Target, a bacterial TatD related DNase: MGLDGPRFYKSLDIQKHVFRSVLERCAEAGGKILTVHSVRSVPAVLEMVERYLPQDRGTVVLHWFTGSKSEARRAATLGCYFPVNAEMTRSDRGRALVTELPIDRILTETDGPFTHIDGRPSESADVNTTVAAIADVRKLPVDAVATAVRSNLRFLLGRRP

Starting nanobody, numbered sequentially along the chain: QVQLVESGGGLVQAGGSLRLSCAASGSLSSFYFVGWYRQAPGKQRDFLAVINRNGDTDYADSVKGRFTISRDNAKNTAYLQMNSLKVEDTAVYYCAALKGRGYSDFYWGQGTQVTVSS

Backbone model:
């Protein structure tokens, strides 16, 4: 059971009814992973996820999360995941966010489209750099972060019925 | 402060089996994961296996099918069952655990030697 095409949203203030419809369809289908980009109204997004997508019916991945510590914890309680890319580890704001994210919900991401089987970019080099940066920010050994990210991704993808 | 103590290492002939134990001084249920790693002389430390608090497991390709990680929360102990051992499995074996959800503490054991002779 694979991913059901990711969804991208720049602003949810004017598109809340569309987001609700997407959540309801994901809940009906079950087993879906929904990606949300550029989240600007975190409380509204989390309220709608909680209301319209039961945790056993799907999982939300929050790209470029910009919420507070309490919002990150709430999102994690709802089963959401947080991809971290190299850019997020370079700024003071991004480093502060990475410090606050729940370790069991951290993923790494590439900046490009989905990886091609025969044309994969040098993803392992980018992932290793991001893992090392997360480890530095969190004051953890690289082994701990690498193991956590590996496990988090495998467990997310293994949520097939 | 959590302490992890490995045991069960030793000398074994190729094709043999060993069971390593990792006893934790704290509650094992509080760890996000417990993992096993090894380091042969002159080499980098390798990941072998991980088990999370839900019982989910993952393995390095080099040991998948030969090694099995498990845990017993009542005994606060994790295990690595190692079967069909090869000479290249000779290393110091470490357990490690990641505790907590926010600022996490990561703990290493002292290591136990496993030597596989031909």
């Amino acid at each position: 059971m694979g991913l059901d095409g990711p969804r991208f949203y720049k602003s949810l203030d004017i598109q809340k009814h569309v987001f609700r419809s997407v959540l309801e369809r994901c809940a009906e289908a079950g087993g879906k992973i929904l990606t949300v980009h550029s989240v600007r109204s975190v409380p509204a997004v989390l309220e709608m996820v909680e209301r319209y997508l039961p945790q056993d019916r799907g999982t939300v991945v929050l790209h470029w999360f910009t919420g507070s510590k309490s919002e990150a914890r709430r999102a994690a309680t709802l089963g959401c995941y947080f991809p971290v890319n190299a850019e997020m580890t370079r700024s003071d704001r991004g480093r502060a966010l990475v410090t606050e994210l729940p370790i069991d919900r951290i993923l790494t991401e590439t900046d490009g489209p989905f990886t091609h089987i025969d044309g994969r970019p040098s993803e392992s080099a980018d992932v290793n750099t991001t893992v090392a940066a997360i480890a530095d920010v969190r004051k953890l050994p690289v082994d701990a972060v690498a193991t956590a990210v590996r496990s988090n991704l495998r467990f997310l993808l293994g949520r097939r019925p | 402060q959590v302490q992890l103590v490995e045991s069960g290492g030793g000398l074994v002939q190729a094709g043999g089996s060993l069971r390593l134990s990792c006893a934790a001084s704290g509650s094992l249920s509080s760890f996000y994961f417990v993992g096993w790693y090894r380091q042969a002389p002159g080499k980098q430390r390798d990941f072998l296996a991980v088990i999370n608090r839900n019982g989910d497991t993952d393995y390095a390709d080099s040991v998948k099918g030969r090694f099995t990680i498990s845990r017993d929360n009542a005994k606060n102990t994790a295990y690595l069952q190692m079967n069909s051992l090869k000479v290249e499995d000779t290393a110091v074996y470490y357990c490690a655990a990641l505790k907590g959800r926010g600022y996490s503490d990561f703990y290493w054991g002292q290591g136990t030697q496993v030597t596989v002779s031909s």

All structures and binding changes described here were predicted by a model, not measured.

## Design 1

D58L+F106L ranked far worse than the starting sequence. D58 in CDR2 had formed a salt bridge with target R150, and F106 in CDR3 had rested on target P141 and A144. Leucine supplies neither the charge nor the ring, but no reliable pose emerged to show which mattered.

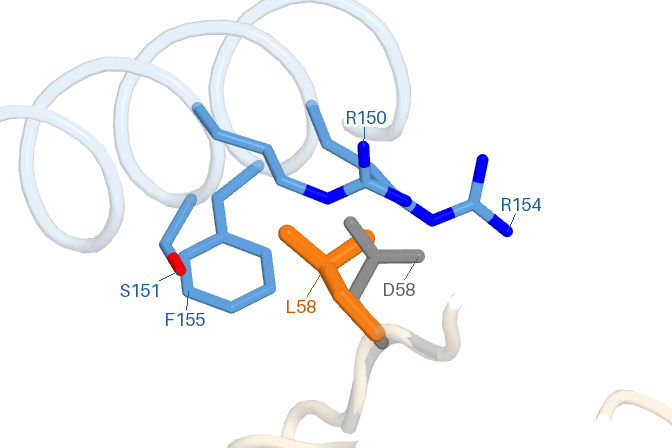
D58L overlaid on the parent pose near target R150 and R154, with the old side chain gray, the new one orange and target residues blue. Each close-up shows one of several predicted models, with close polar atoms joined by dashes; the text follows the consensus of the predictions, so the two can differ.

## Design 2

Y103I+S104G, in CDR3, ranked better and became the parent sequence. Binder I103 kept the tyrosine's contact with target T99 and added R138 and K139. Where serine had made no lasting contact, G104 formed backbone-to-backbone hydrogen bonds with target R138 and K139. Smaller side chains may have let the loop settle closer.

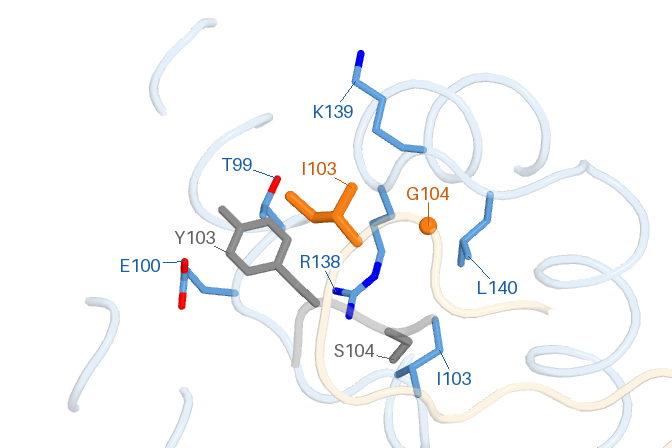
Y103I+S104G beside target T99, R138 and K139.

## Design 3

G100P+R101S ranked far worse than the parent sequence. Proline lost the glycine's faint contacts with target I103 and R138, while S101 only grazed R138. The G104 hydrogen bond to target R138 also disappeared, suggesting that the pair disturbed CDR3's fit.

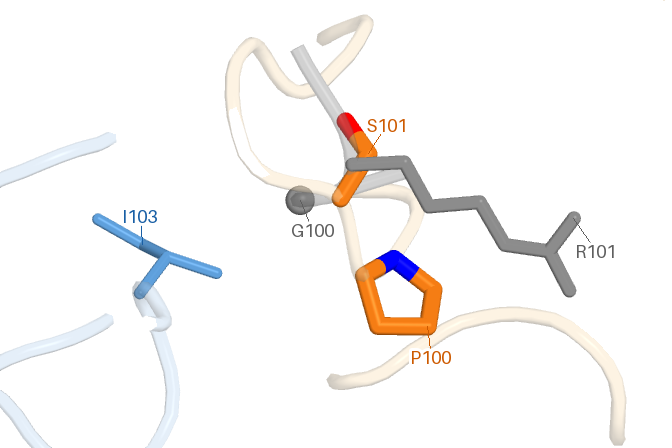
G100P+R101S near target I103.

## Design 4

With F33Y+D56Y, the design ranked far worse. Y33 in CDR1 still lay against target T147 and A148 and hydrogen-bonded to the A144 backbone. Y56, like the aspartate, met target F155. Binder Y32 lost target A148, but these modest changes hardly explained so large a drop.

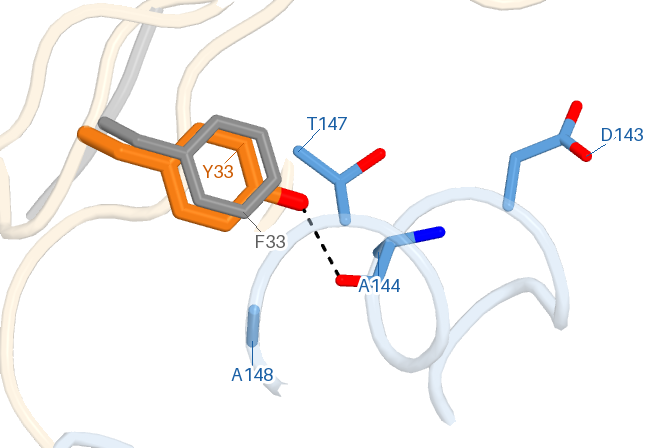
F33Y beside target A144, T147 and A148.

## Design 5

Y59E+F106Q ranked far worse and gave no dependable pose. Y59 in CDR2 had bonded to target R150 through its backbone, which glutamate could also do in principle. Glutamine put a polar group where F106 had covered target P141 and A144, plausibly a poor match for that nonpolar patch.

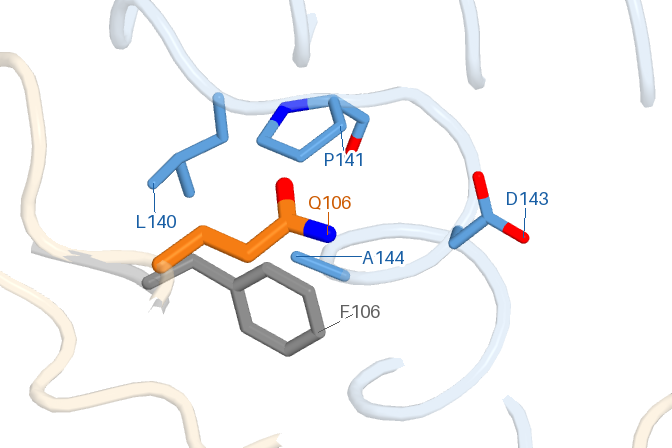
F106Q overlaid on the parent pose near target P141 and A144.

## Design 6

F33E+G100L also ranked far worse, and the model could not place it with confidence. Glutamate brought charge to the ring's site on target A144, T147 and A148. Leucine added bulk where glycine had brushed target I103 and R138. Either could have been responsible.

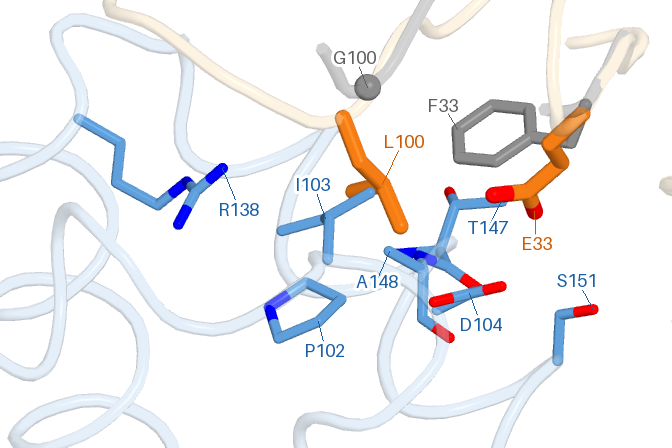
F33E+G100L overlaid on the parent pose near target I103, R138, T147 and A148.

## Design 7

The pair F33Q+N54W ranked worse. Q33 retained target T147 and A148 and hydrogen-bonded to the A144 backbone, while W54 in CDR2 turned a faint touch on target F155 into packing. However, the pose moved, breaking the framework's Y37 hydrogen bond to target T147 and R45 salt bridge to target D143, which may have outweighed the gains.

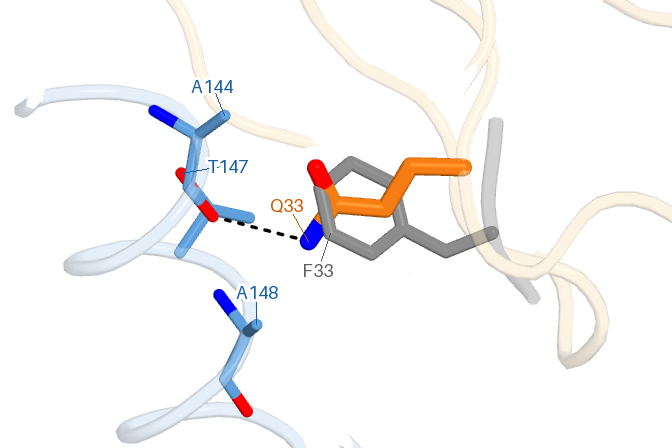
F33Q beside target A144, T147 and A148.

## Design 8

F33Y+G104I ranked far worse, with an uncertain pose. Tyrosine again added a hydroxyl to the ring lying on target A144, T147 and A148. Isoleucine's branched side chain may have hindered the close backbone approach that G104 made to target R138 and K139.

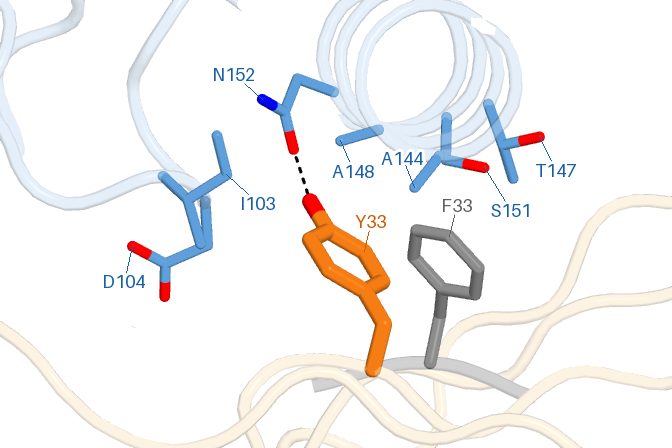
F33Y near target A144, T147 and A148.

## Design 9

Combining F33P+D58F gave a design that ranked far worse. It removed both the CDR1 ring against the target helix and the salt bridge to target R150, and proline also constrained the backbone. Without a trustworthy pose, these effects could not be separated.

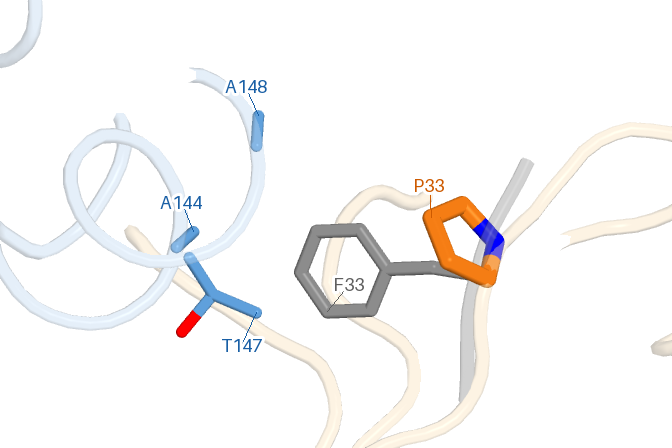
F33P overlaid on the parent pose near target A144, T147 and A148.

## Design 10

G100Y+F106M ranked far worse and could not be placed reliably. Tyrosine may have crowded the glycine's site near target I103 and R138. Methionine stayed nonpolar but lacked the flat ring that had covered target P141 and A144.

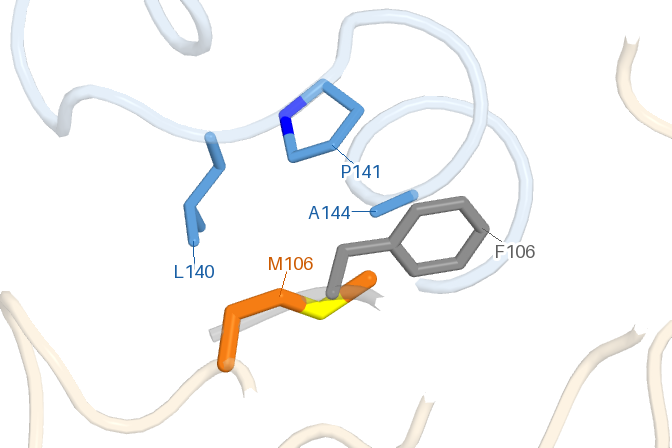
F106M near target L140, P141 and A144.

## Design 11

The design carrying D56V+L98T ranked far worse, with no credible pose. D56 had contacted target F155, and L98 in CDR3 had sat against target I103 and L140. Threonine, shorter and more polar, probably suited those hydrophobic neighbors less well.

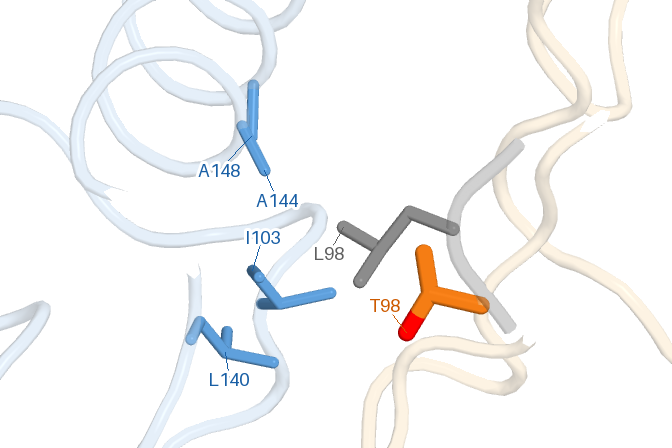
L98T near target I103 and L140.

## Design 12

N54D+G104I ranked far worse. D54 pressed more closely on target F155 than asparagine had. I104 reached target L140 but gave up the glycine's backbone hydrogen bonds. Binder I103 also lost target T99 and K139, and L98 lost target I103, consistent with added bulk displacing CDR3.

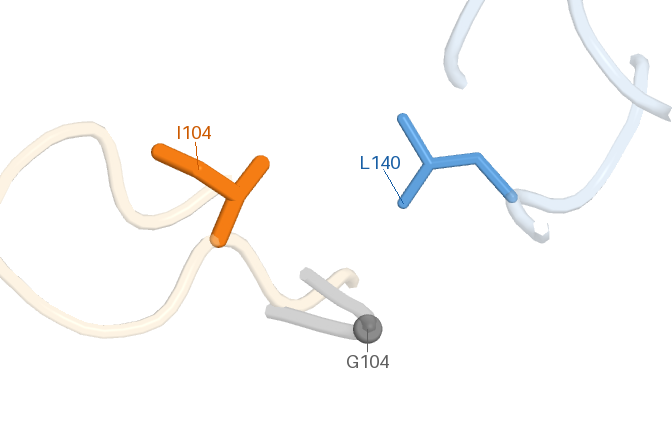
G104I beside target L140, with the old binder overlaid on the new pose.

## Design 13

D58E+G102N ranked far worse than the parent sequence. Glutamate kept the charge yet lost the salt bridge, only skimming target R150 and R154, so side-chain length may matter here. N102 lost the glycine's slight contact with target R138. A new salt bridge between binder R101 and target D104 evidently did not compensate.

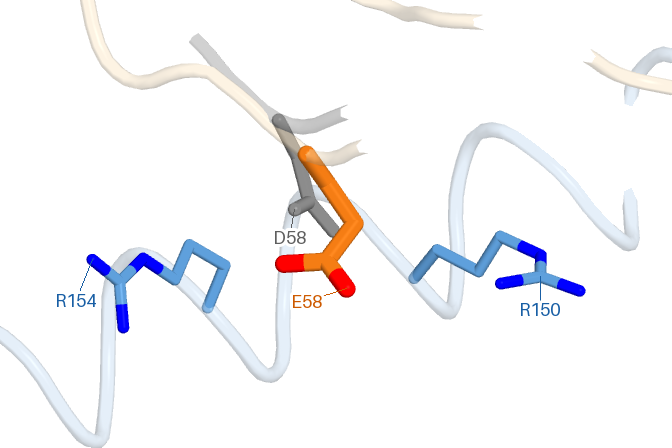
D58E beside target R150 and R154.

## Design 14

V50N+G104E ranked far worse. N50 in CDR2 exchanged packing on target T147 for a hydrogen bond, and E104 exchanged backbone bonds for a salt bridge with target R138. Binder F33 lost target T147, and the R45 bridge to target D143 broke. The new polar contacts apparently came at the expense of overall fit.

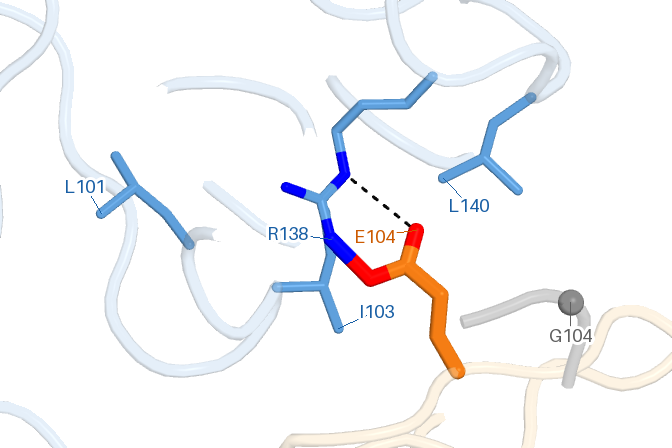
G104E near target R138 and L140, with the old binder overlaid on the new pose.

## Design 15

With R101S+G104I, the design ranked far worse and its pose was unresolved. Binder R101 had held no stable contact, so the likelier cause was isoleucine disrupting the G104 backbone pairing with target R138 and K139.

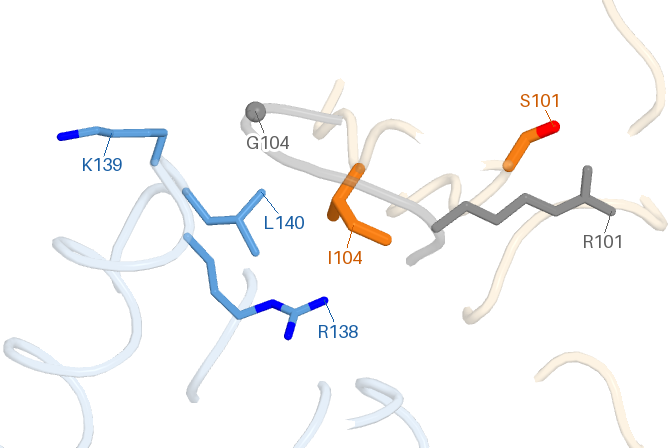
R101S+G104I overlaid on the parent pose near target R138, K139 and L140.

## Design 16

D56V+D58S ranked worse. V56 kept target F155 and added R154, while S58 still touched target R150 but could not form the salt bridge. G104 also lost its bond to target K139. The extra packing seemed insufficient to offset those losses.

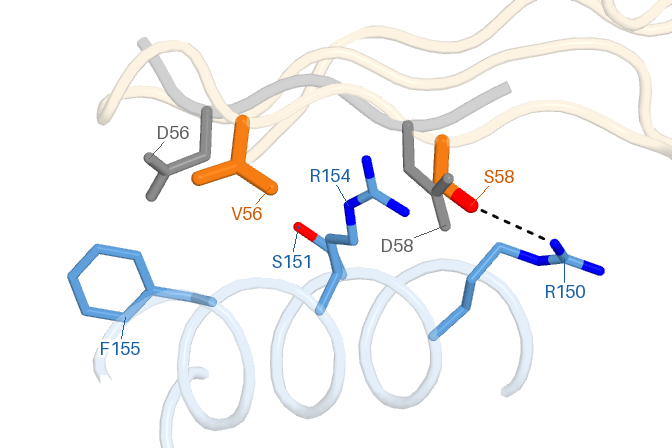
D56V+D58S beside target R150, R154 and F155.

## Design 17

Y32A+G100P ranked better and was carried forward as the parent sequence. A32 in CDR1 kept target D104 but lost the tyrosine's contact with A148 and hydrogen bond to N152. P100 packed against target P102 and made backbone hydrogen bonds with target I103 and R138, which glycine had only brushed.

The pose shifted: F33 left target A144 and T147 for I103 and D104, binder N52 reached target F155, and Y37 lost its bond to target T147. Since G100P had fared poorly in design 3, trimming Y32 may have allowed a pose that suited proline.

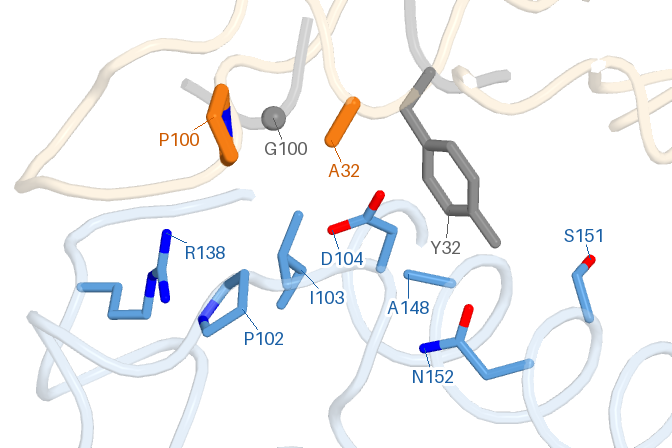
Y32A+G100P near target P102, I103, D104, R138 and N152.

## Design 18

R101S+D105G ranked better and was kept. In the shifted pose, binder R101 had contacted target E100 and P102 but lay close to the like charge of target R73. Serine retained the packing on E100 and the hydrogen bond to its backbone, probably relieving that repulsion. G105, like the aspartate, only grazed target L140, so contacts did not reveal its contribution.

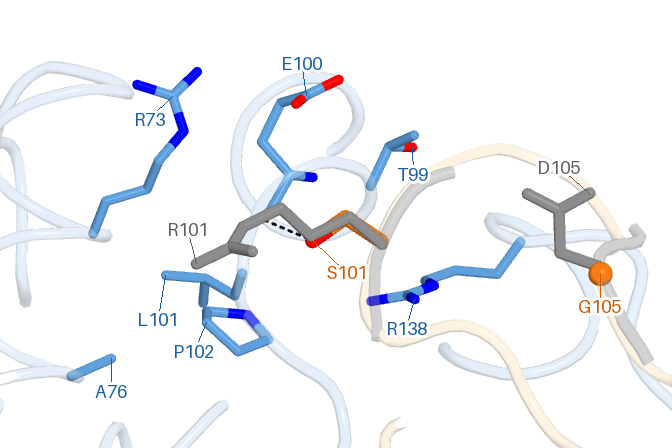
R101S+D105G near target R73, E100 and P102.

## Final sequence and target preferences

Design 18 was the best overall and ranked far better than the start, with a confidently predicted interface. It carried Y32A+G100P+R101S+Y103I+S104G+D105G.

Final sequence: QVQLVESGGGLVQAGGSLRLSCAASGSLSSFAFVGWYRQAPGKQRDFLAVINRNGDTDYADSVKGRFTISRDNAKNTAYLQMNSLKVEDTAVYYCAALKPSGIGGFYWGQGTQVTVSS

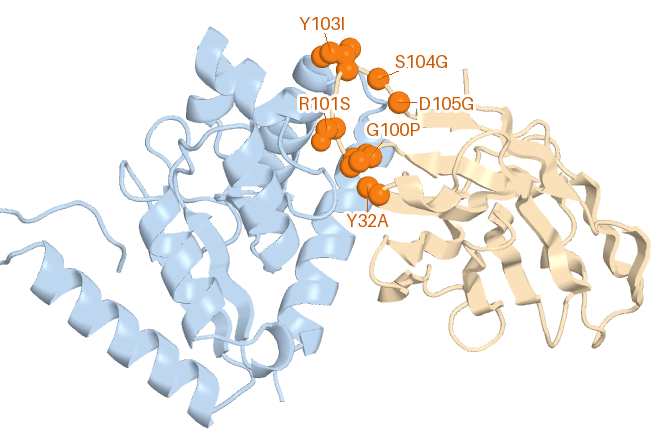
The final complex, with the target pale blue, the binder pale orange and side chains differing from the start as orange spheres.

The predictions favored a CDR3 with compact side chains whose backbone could pair with the target's loops and helix ends. Binder P100 bonded to target I103 and R138, S101 to E100, G102 to T99, and G104 to R138. Binder I103 added packing against target T99, R138 and K139.

Nonpolar side chains were favored at F33, against target I103, D104 and A148, at L98, against target I103 and L140, and at F106, against target P141 and A144. Framework F47 covered target T147. Complementary charges completed the modelled interface: binder R53 paired with target D104, and the short acid D58 with target R150 and R154, next to N52 and D56 on target F155.

The predictions argued against large side chains at binder position 104, against replacing F33, D58, L98 or F106, and against a positive charge near target R73. Replacements always came in pairs, so these individual preferences remain inferences. Context mattered too: G100P+R101S ranked far worse in design 3, yet both appeared in the best design alongside Y32A and D105G.